Client: Which surface of the target does the binder cover?

Consultant: A largely helical face near the N-terminus of a SCAN box domain-containing protein from Rhipicephalus. Two binder helices lie against its hydrophobic side chains and the charged ones bordering them. All structures here are models, and their effects on binding are computed, not measured.

Client: The target sequence is: MSAEDATDYRKLKQTLLQRFRYSEEGYRVKFRDAKPENAETARQFAGRLLGYFEHWQELAKTAKTYEALRDKIVSEQFLRRCEEKLAIFLKERGCDDLDTLAKTADQYLEAQGIINLARGKEELYNLLWRVETDADGHESS

The starting binder, our first template, is: GDRELIRRLSARFAIVYRQLAEIKDALENDPGFDEIAAQRRAEYLFGQADQIMREIAEARRRLQ

Modelled complex:
Amino acid sequence: MSAEDATDYRKLKQTLLQRFRYSEEGYRVKFRDAKPENAETARQFAGRLLGYFEHWQELAKTAKTYEALRDKIVSEQFLRRCEEKLAIFLKERGCDDLDTLAKTADQYLEAQGIINLARGKEELYNLLWRVETDADGHESS
Amino acid sequence: GDRELIRRLSARFAIVYRQLAEIKDALENDPGFDEIAAQRRAEYLFGQADQIMREIAEARRRLQ
Repeated sequence: MSAEDATDYRKLKQTLLQRFRYSEEGYRVKFRDAKPENAETARQFAGRLLGYFEHWQELAKTAKTYEALRDKIVSEQFLRRCEEKLAIFLKERGCDDLDTLAKTADQYLEAQGIINLARGKEELYNLLWRVETDADGHESS
Repeated sequence: GDRELIRRLSARFAIVYRQLAEIKDALENDPGFDEIAAQRRAEYLFGQADQIMREIAEARRRLQ
């Protein structure tokens, strides 16, 4: 196997990943929402989860360091806690690290506060953060 | 030995590569092609290709 063969494979792999419309978001959702399939062993399910995670990071172009992965995962959790309009706003602005996400969210709240001078604390909290109940009726935050 | 192993792995890599190329061609040329099945097969084939590349790299290190 030559270096050219390895390069050809990597190009073909990237083409197929794009053709399947496997965005970073698509693999993130697959990773988070995956459930074991009928007749799938635990080892098979673990392997499938690992594959989804690795494709997610490959499409995100996450550097192969603990620090880059930490920032990616914490940012993903931050966005999961964001209210839906804020999450869309942050994604549209191309915020790509946790510090920028947090700063931009604070700026978003300040802008909303200027527009809505009579808002109380709970109203301001709900501008930034998603409030949900879980399956047992407990608030998720 | 390791040189023969590398030759055998390279031949298997070529087969895996061709199977992936066939999936790409089918996706481009057949609007009714089952993309979910194609995705699962491609993921399996990626795993095989990536493993073959690791094994070739290991065998090459042993030859140094």

What does Phe46Ser + Arg60Leu do?

Consultant: Binder Phe46 lies against target Tyr9, Lys13, Leu16 and Leu17, while Arg60 hydrogen-bonds to the target's Met1 backbone. Predicted affinity falls. No reliable pose emerges, but serine is probably too small to cover that patch, and leucine's side chain cannot hydrogen-bond.

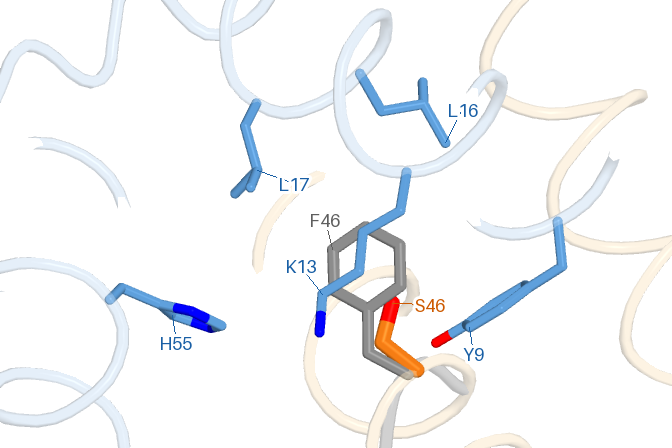
Phe46Ser overlaid on the template pose near target Tyr9, Lys13, Leu16 and Leu17, with the old side chain gray, the new orange and target residues blue. Dashes in these pictures mark polar contacts in a single prediction; some don't hold up in repeat predictions, and the text doesn't count them.

Client: And Leu27Trp + Arg60Trp?

Consultant: Binder Leu27 touches target Arg19 and Phe20, with a backbone hydrogen bond to Arg19; Arg60 holds target Met1. The pair is predicted to diminish binding. Trp27 reaches target Leu16 too, but that hydrogen bond disappears and Trp60 finds no steady partner, so the lost bonds may outweigh the added bulk.

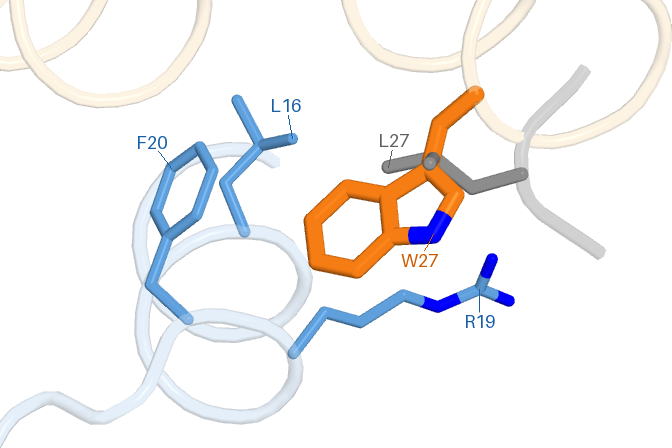
Leu27Trp beside target Leu16, Arg19 and Phe20.

Client: What about Ala21Tyr + Leu27Glu?

Consultant: Binder Ala21 grazes target Leu12, and Leu27 meets target Arg19 and Phe20. Predicted affinity holds about level, so the template stays. Tyr21 rests on Leu12 and Glu27 forms a salt bridge with Arg19, perhaps offsetting the lost Phe20 contact and a lost hydrogen bond from binder Gln39 to target Tyr22.

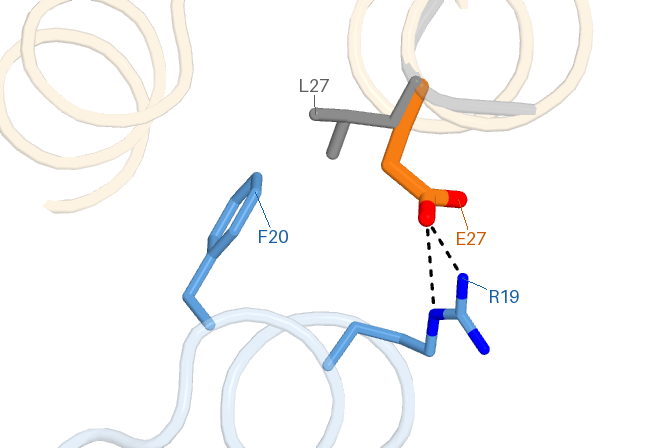
Leu27Glu near target Arg19 and Phe20, with the template overlaid on the mutant pose.

Client: How does Leu20His + Ala21Ile fare?

Consultant: Binder Leu20 nestles among target Tyr9, Leu12 and Leu16, with Ala21 at the fringe of Leu12. Predicted affinity falls. The mutant's placement is uncertain, though polar histidine plausibly suits that oily site poorly.

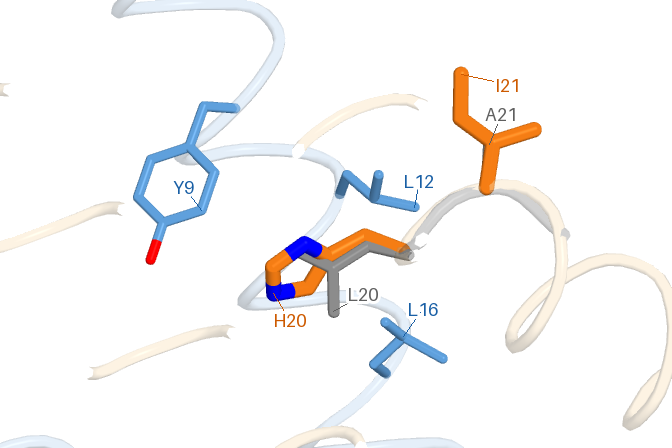
Leu20His + Ala21Ile overlaid on the template pose near target Tyr9, Leu12 and Leu16.

Client: And Ile23Arg + Leu27Ile?

Consultant: Binder Ile23 brushes target Leu16 and Phe20, while Leu27 lies on Arg19 and Phe20. This mutant is predicted to diminish binding. Without a dependable pose, I can only suggest that a positive charge is unwelcome near those hydrophobic residues and target Arg19.

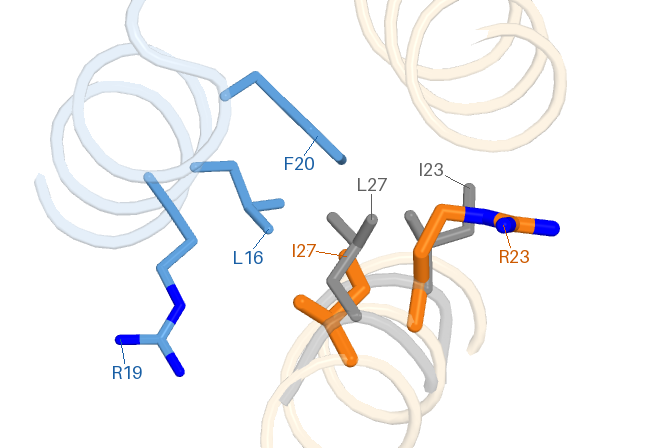
Ile23Arg + Leu27Ile beside target Leu16, Arg19 and Phe20.

Client: What happens with Phe46Gln + Asp50Asn?

Consultant: Binder Phe46 covers the patch around target Leu16 and Leu17; Asp50 hydrogen-bonds to target Tyr9 and forms a salt bridge with Lys13. Predicted affinity falls sharply, and the model cannot place the binder with confidence. Losing hydrophobic cover and a complementary charge together may explain it.

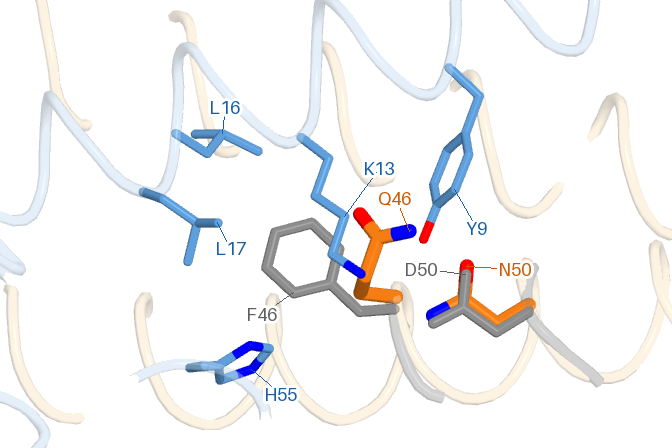
Phe46Gln + Asp50Asn overlaid on the template pose near target Tyr9, Lys13, Leu16 and Leu17.

Client: What about Tyr17Phe + Leu27Ala?

Consultant: Binder Tyr17 lies against target Asp8, Tyr9 and Leu12, and Leu27 against Arg19 and Phe20. Predicted affinity hardly moves, and the template stays. Phe17 keeps the same partners, suggesting the hydroxyl is dispensable. Ala27 only skims Arg19, but binder Phe33 now meets target Phe20, possibly compensating.

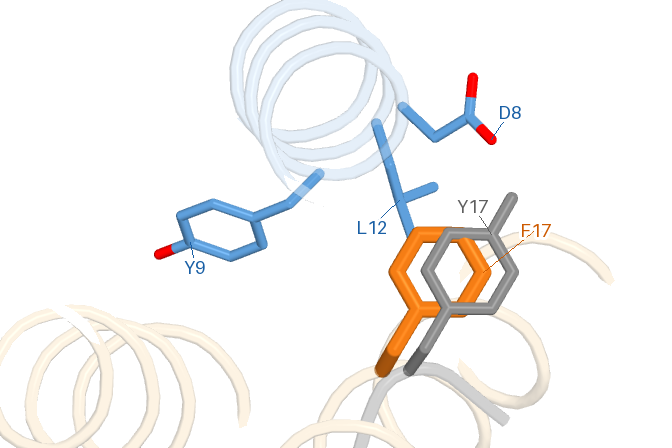
Tyr17Phe beside target Asp8, Tyr9 and Leu12.

Client: And Phe13Ile + Leu20Tyr?

Consultant: Binder Phe13 rests on target Met1 and Tyr9, and Leu20 sits between Tyr9, Leu12 and Leu16. The pair is predicted to diminish binding greatly. No trustworthy pose results; tyrosine may be too large for leucine's place, though losing the ring at 13 could contribute.

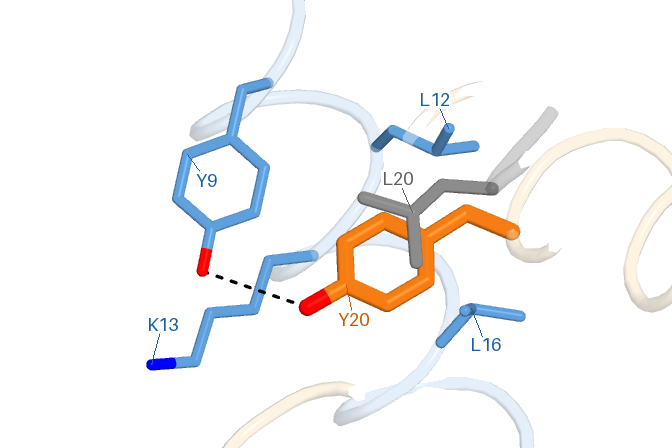
Leu20Tyr among target Tyr9, Leu12, Lys13 and Leu16.

Client: How about Leu20Tyr + Gln39Val?

Consultant: Binder Leu20 occupies that same site, while Gln39 touches target Phe20 and Tyr22, hydrogen-bonding to the latter. Predicted affinity falls steeply, with the pose unresolved. Both mutants carrying Tyr20 fare badly, which casts suspicion on it without isolating it.

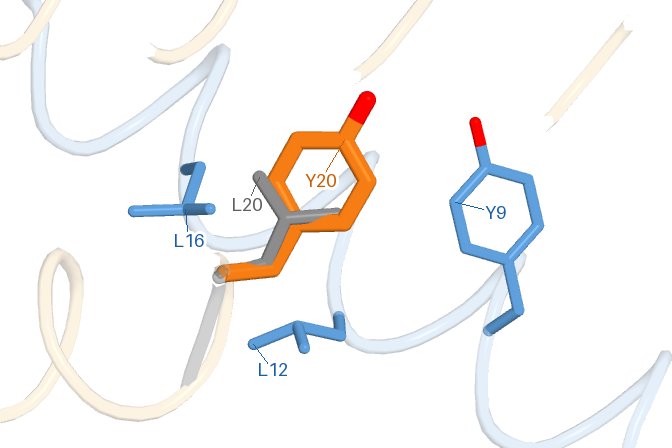
Leu20Tyr overlaid on the template pose near target Tyr9, Leu12 and Leu16.

Client: What does Ala38Leu + Met53Phe do?

Consultant: Binder Ala38 contacts target Phe20, and Met53 contacts target Met1 and Tyr9. Predicted affinity falls. Phe53 adds target Ala6 and binder Glu35 reaches Phe20, but Leu38 scarcely meets Phe20 and binder Ser10 stops packing against Met1. The larger side chains may disturb a close fit.

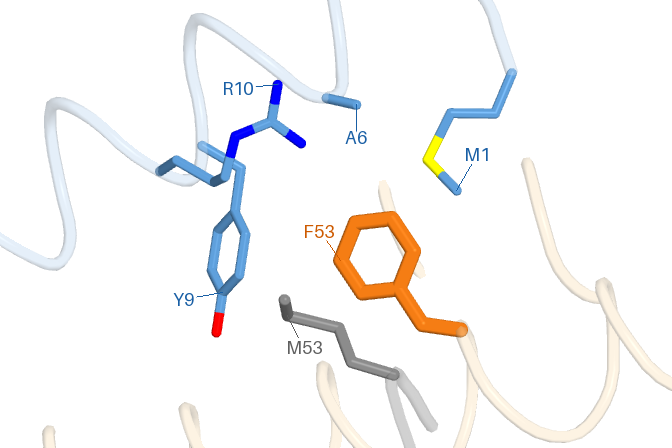
Met53Phe beside target Met1, Ala6, Tyr9 and Arg10.

Client: And Gln39Ile + Asp50Leu?

Consultant: Binder Gln39 hydrogen-bonds to target Tyr22, while Asp50 engages target Tyr9 and Lys13. These substitutions are predicted to diminish binding. The pose is doubtful, but neither new side chain can make those polar bonds, a likely cost.

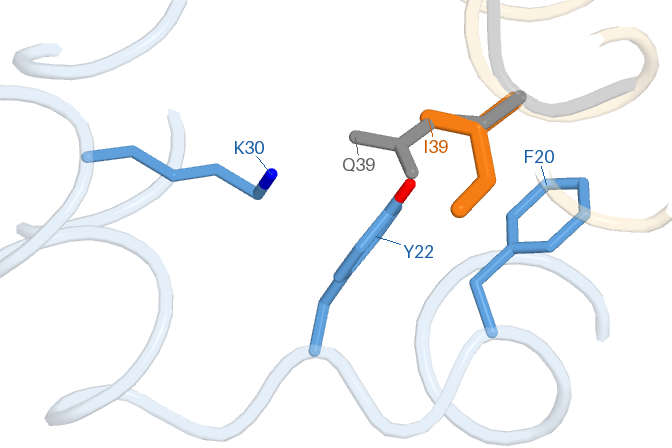
Gln39Ile overlaid on the template pose near target Phe20, Tyr22 and Lys30.

Client: What about Ala38Val + Phe46Tyr?

Consultant: Binder Ala38 adjoins target Phe20, and Phe46 spans target Tyr9, Lys13, Leu16 and Leu17. Predicted affinity falls, with no convincing pose. Valine may crowd Phe20, or tyrosine's hydroxyl may be buried without a partner.

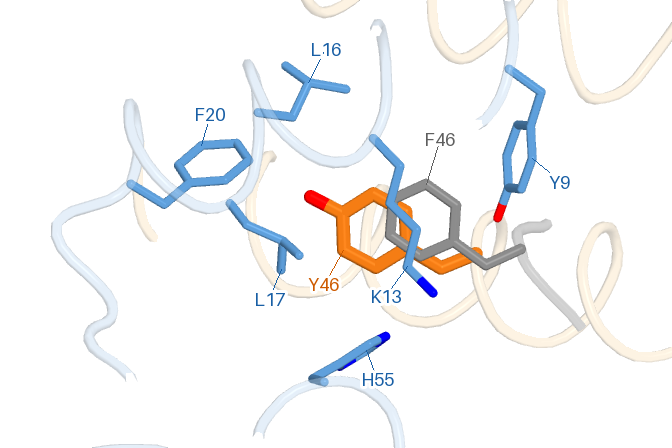
Phe46Tyr near target Tyr9, Lys13, Leu16, Leu17 and Phe20.

Client: How does Gln39Lys + Phe46Leu fare?

Consultant: Binder Gln39 touches target Phe20 and Tyr22, and Phe46 covers the patch from Tyr9 to Leu17. The combination is predicted to diminish binding. Lys39 keeps both partners, but Leu46 loses target Leu16 and Leu17, and binder Leu20 loses target Tyr9. Leucine may lack the reach needed at 46.

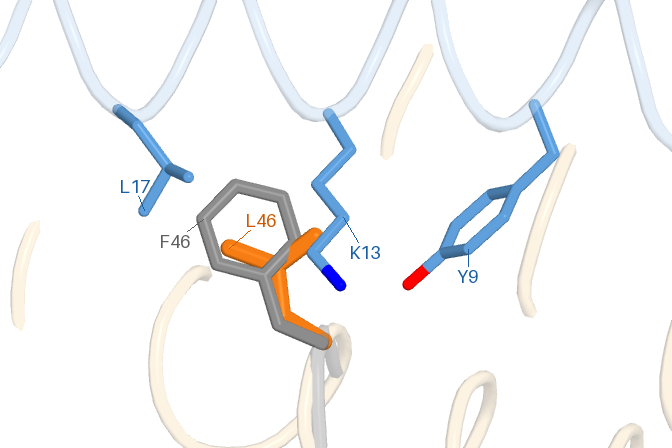
Phe46Leu near target Tyr9, Lys13 and Leu17, with the template overlaid on the mutant pose.

Client: And Phe13His + Phe46Met?

Consultant: Binder Phe13 lies on target Met1 and Tyr9; Phe46 covers that same patch, with a backbone hydrogen bond to Tyr9. Predicted affinity rises, and this becomes the template. His13 keeps both partners. Met46 retains the hydrogen bond and packs against target Lys13 and Leu17, while binder Asp50 now packs against Tyr9. However, binder Ala38 leaves target Phe20 and Gln39 leaves Tyr22. Flexible methionine may fit well, but the contacts do not clearly explain the gain.

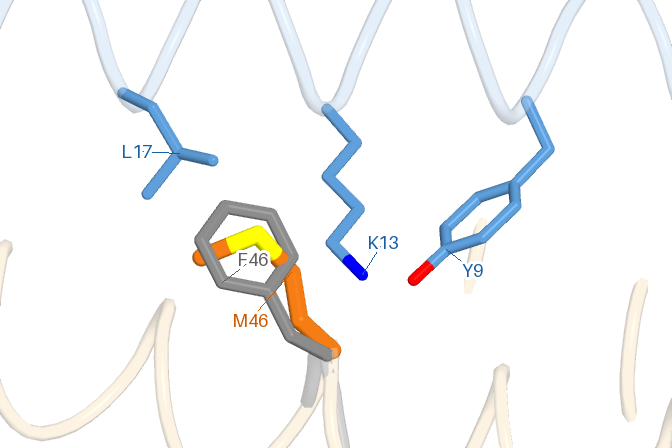
Phe46Met near target Tyr9, Lys13 and Leu17, with the previous template overlaid on the mutant pose.

Client: What about Gln39Lys + Asp50Glu?

Consultant: Binder Gln39 now touches target Phe20 and Leu59, hydrogen-bonding to Leu59's backbone; Asp50 engages target Tyr9 and Lys13. The pair is predicted to boost binding and joins the template. Both keep their contacts, and Lys39 adds target Lys61. Binder Ala38 regains target Phe20, and Met46 reaches Leu16. Longer side chains may let the helix settle better while preserving its polar bonds.

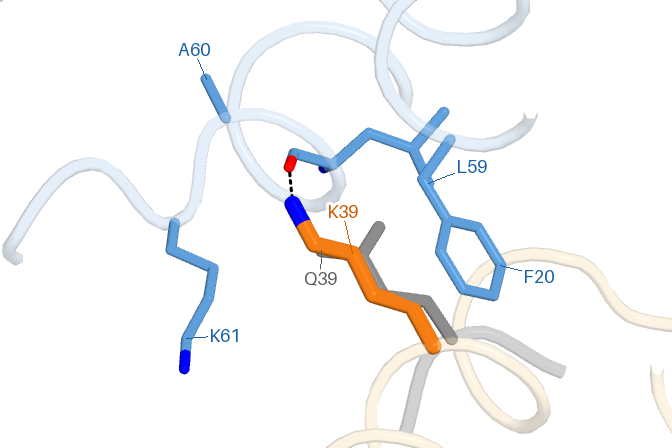
Gln39Lys beside target Phe20, Leu59, Ala60 and Lys61.

Client: And Arg40Asn + Arg60Glu?

Consultant: Binder Arg40 has no steady partner, and Arg60 hydrogen-bonds to the target's Met1 backbone. Predicted affinity rises, so both enter the template. Asn40 hydrogen-bonds to target Lys61 and Glu60 keeps the Met1 bond, although binder Ser10 lets go of Met1. The new bond, and less positive charge near Lys61, may account for the gain.

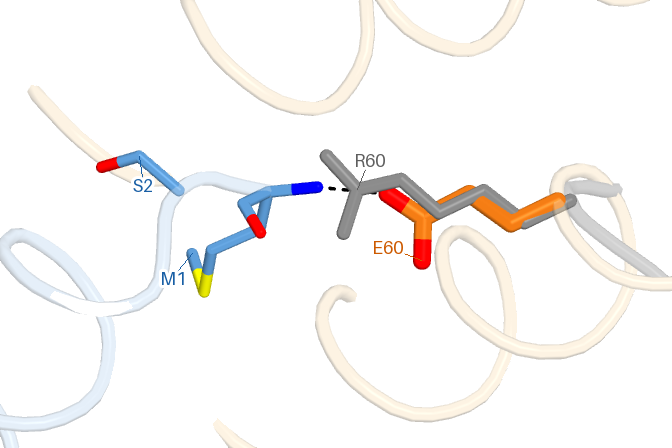
Arg60Glu beside target Met1 and Ser2.

Client: What does Ala42Tyr + Glu43Asp do?

Consultant: Binder Ala42 sits against target Phe20, and Glu43 forms a salt bridge with target Lys61. Predicted affinity falls a long way. No pose is reliable, but tyrosine probably overfills alanine's space, and aspartate may be too short to reach Lys61.

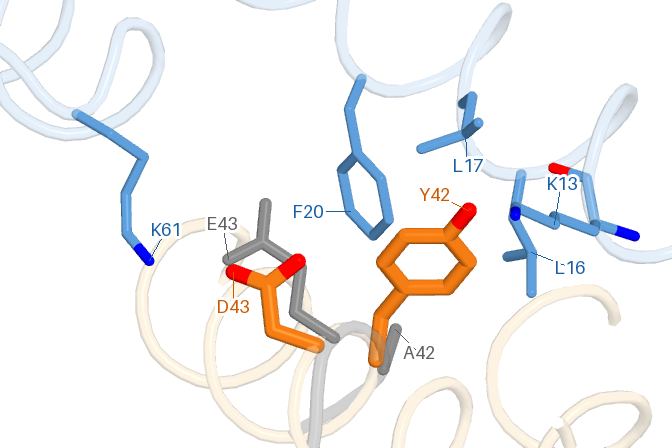
Ala42Tyr + Glu43Asp overlaid on the template pose near target Lys13, Leu16, Leu17, Phe20 and Lys61.

Client: Which design is best overall?

Consultant: The template carrying Phe13His + Gln39Lys + Arg40Asn + Phe46Met + Asp50Glu + Arg60Glu. Its predicted affinity is far above the starting binder's, and its interface is confidently modelled. Its sequence is: GDRELIRRLSARHAIVYRQLAEIKDALENDPGFDEIAAKNRAEYLMGQAEQIMREIAEAERRLQ

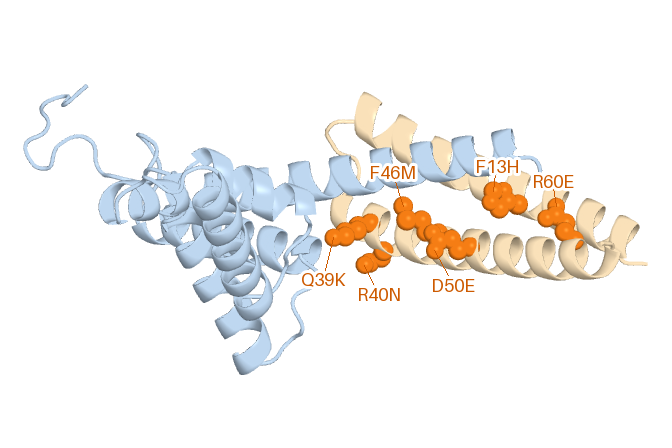
The final complex, with the target pale blue, the binder pale orange and the substituted side chains as orange spheres.

Client: So what does this target want from a binder?

Consultant: The predictions favor a snug hydrophobic center over target Tyr9, Leu12, Leu16 and Leu17: an aromatic ring at binder 17, leucine at 20 and methionine at 46. Binder His13 and Met53 cover target Met1 and Tyr9, while small alanines at 38 and 42 accommodate target Phe20.

Around that, they favor polar partners: binder Glu50 for target Tyr9 and Lys13, Lys39 for the Leu59 backbone, Asn40 and Glu43 for Lys61, Glu35 for Arg19 and Glu60 for the Met1 backbone. Binder position 27 appears more tolerant.

They disfavor extra bulk at binder 20, 38 and 42, serine, glutamine, tyrosine or leucine at 46, losing the charge at 50, and hydrophobic replacements at 39 or 60. Because the substitutions come in pairs, each single-position preference remains an inference.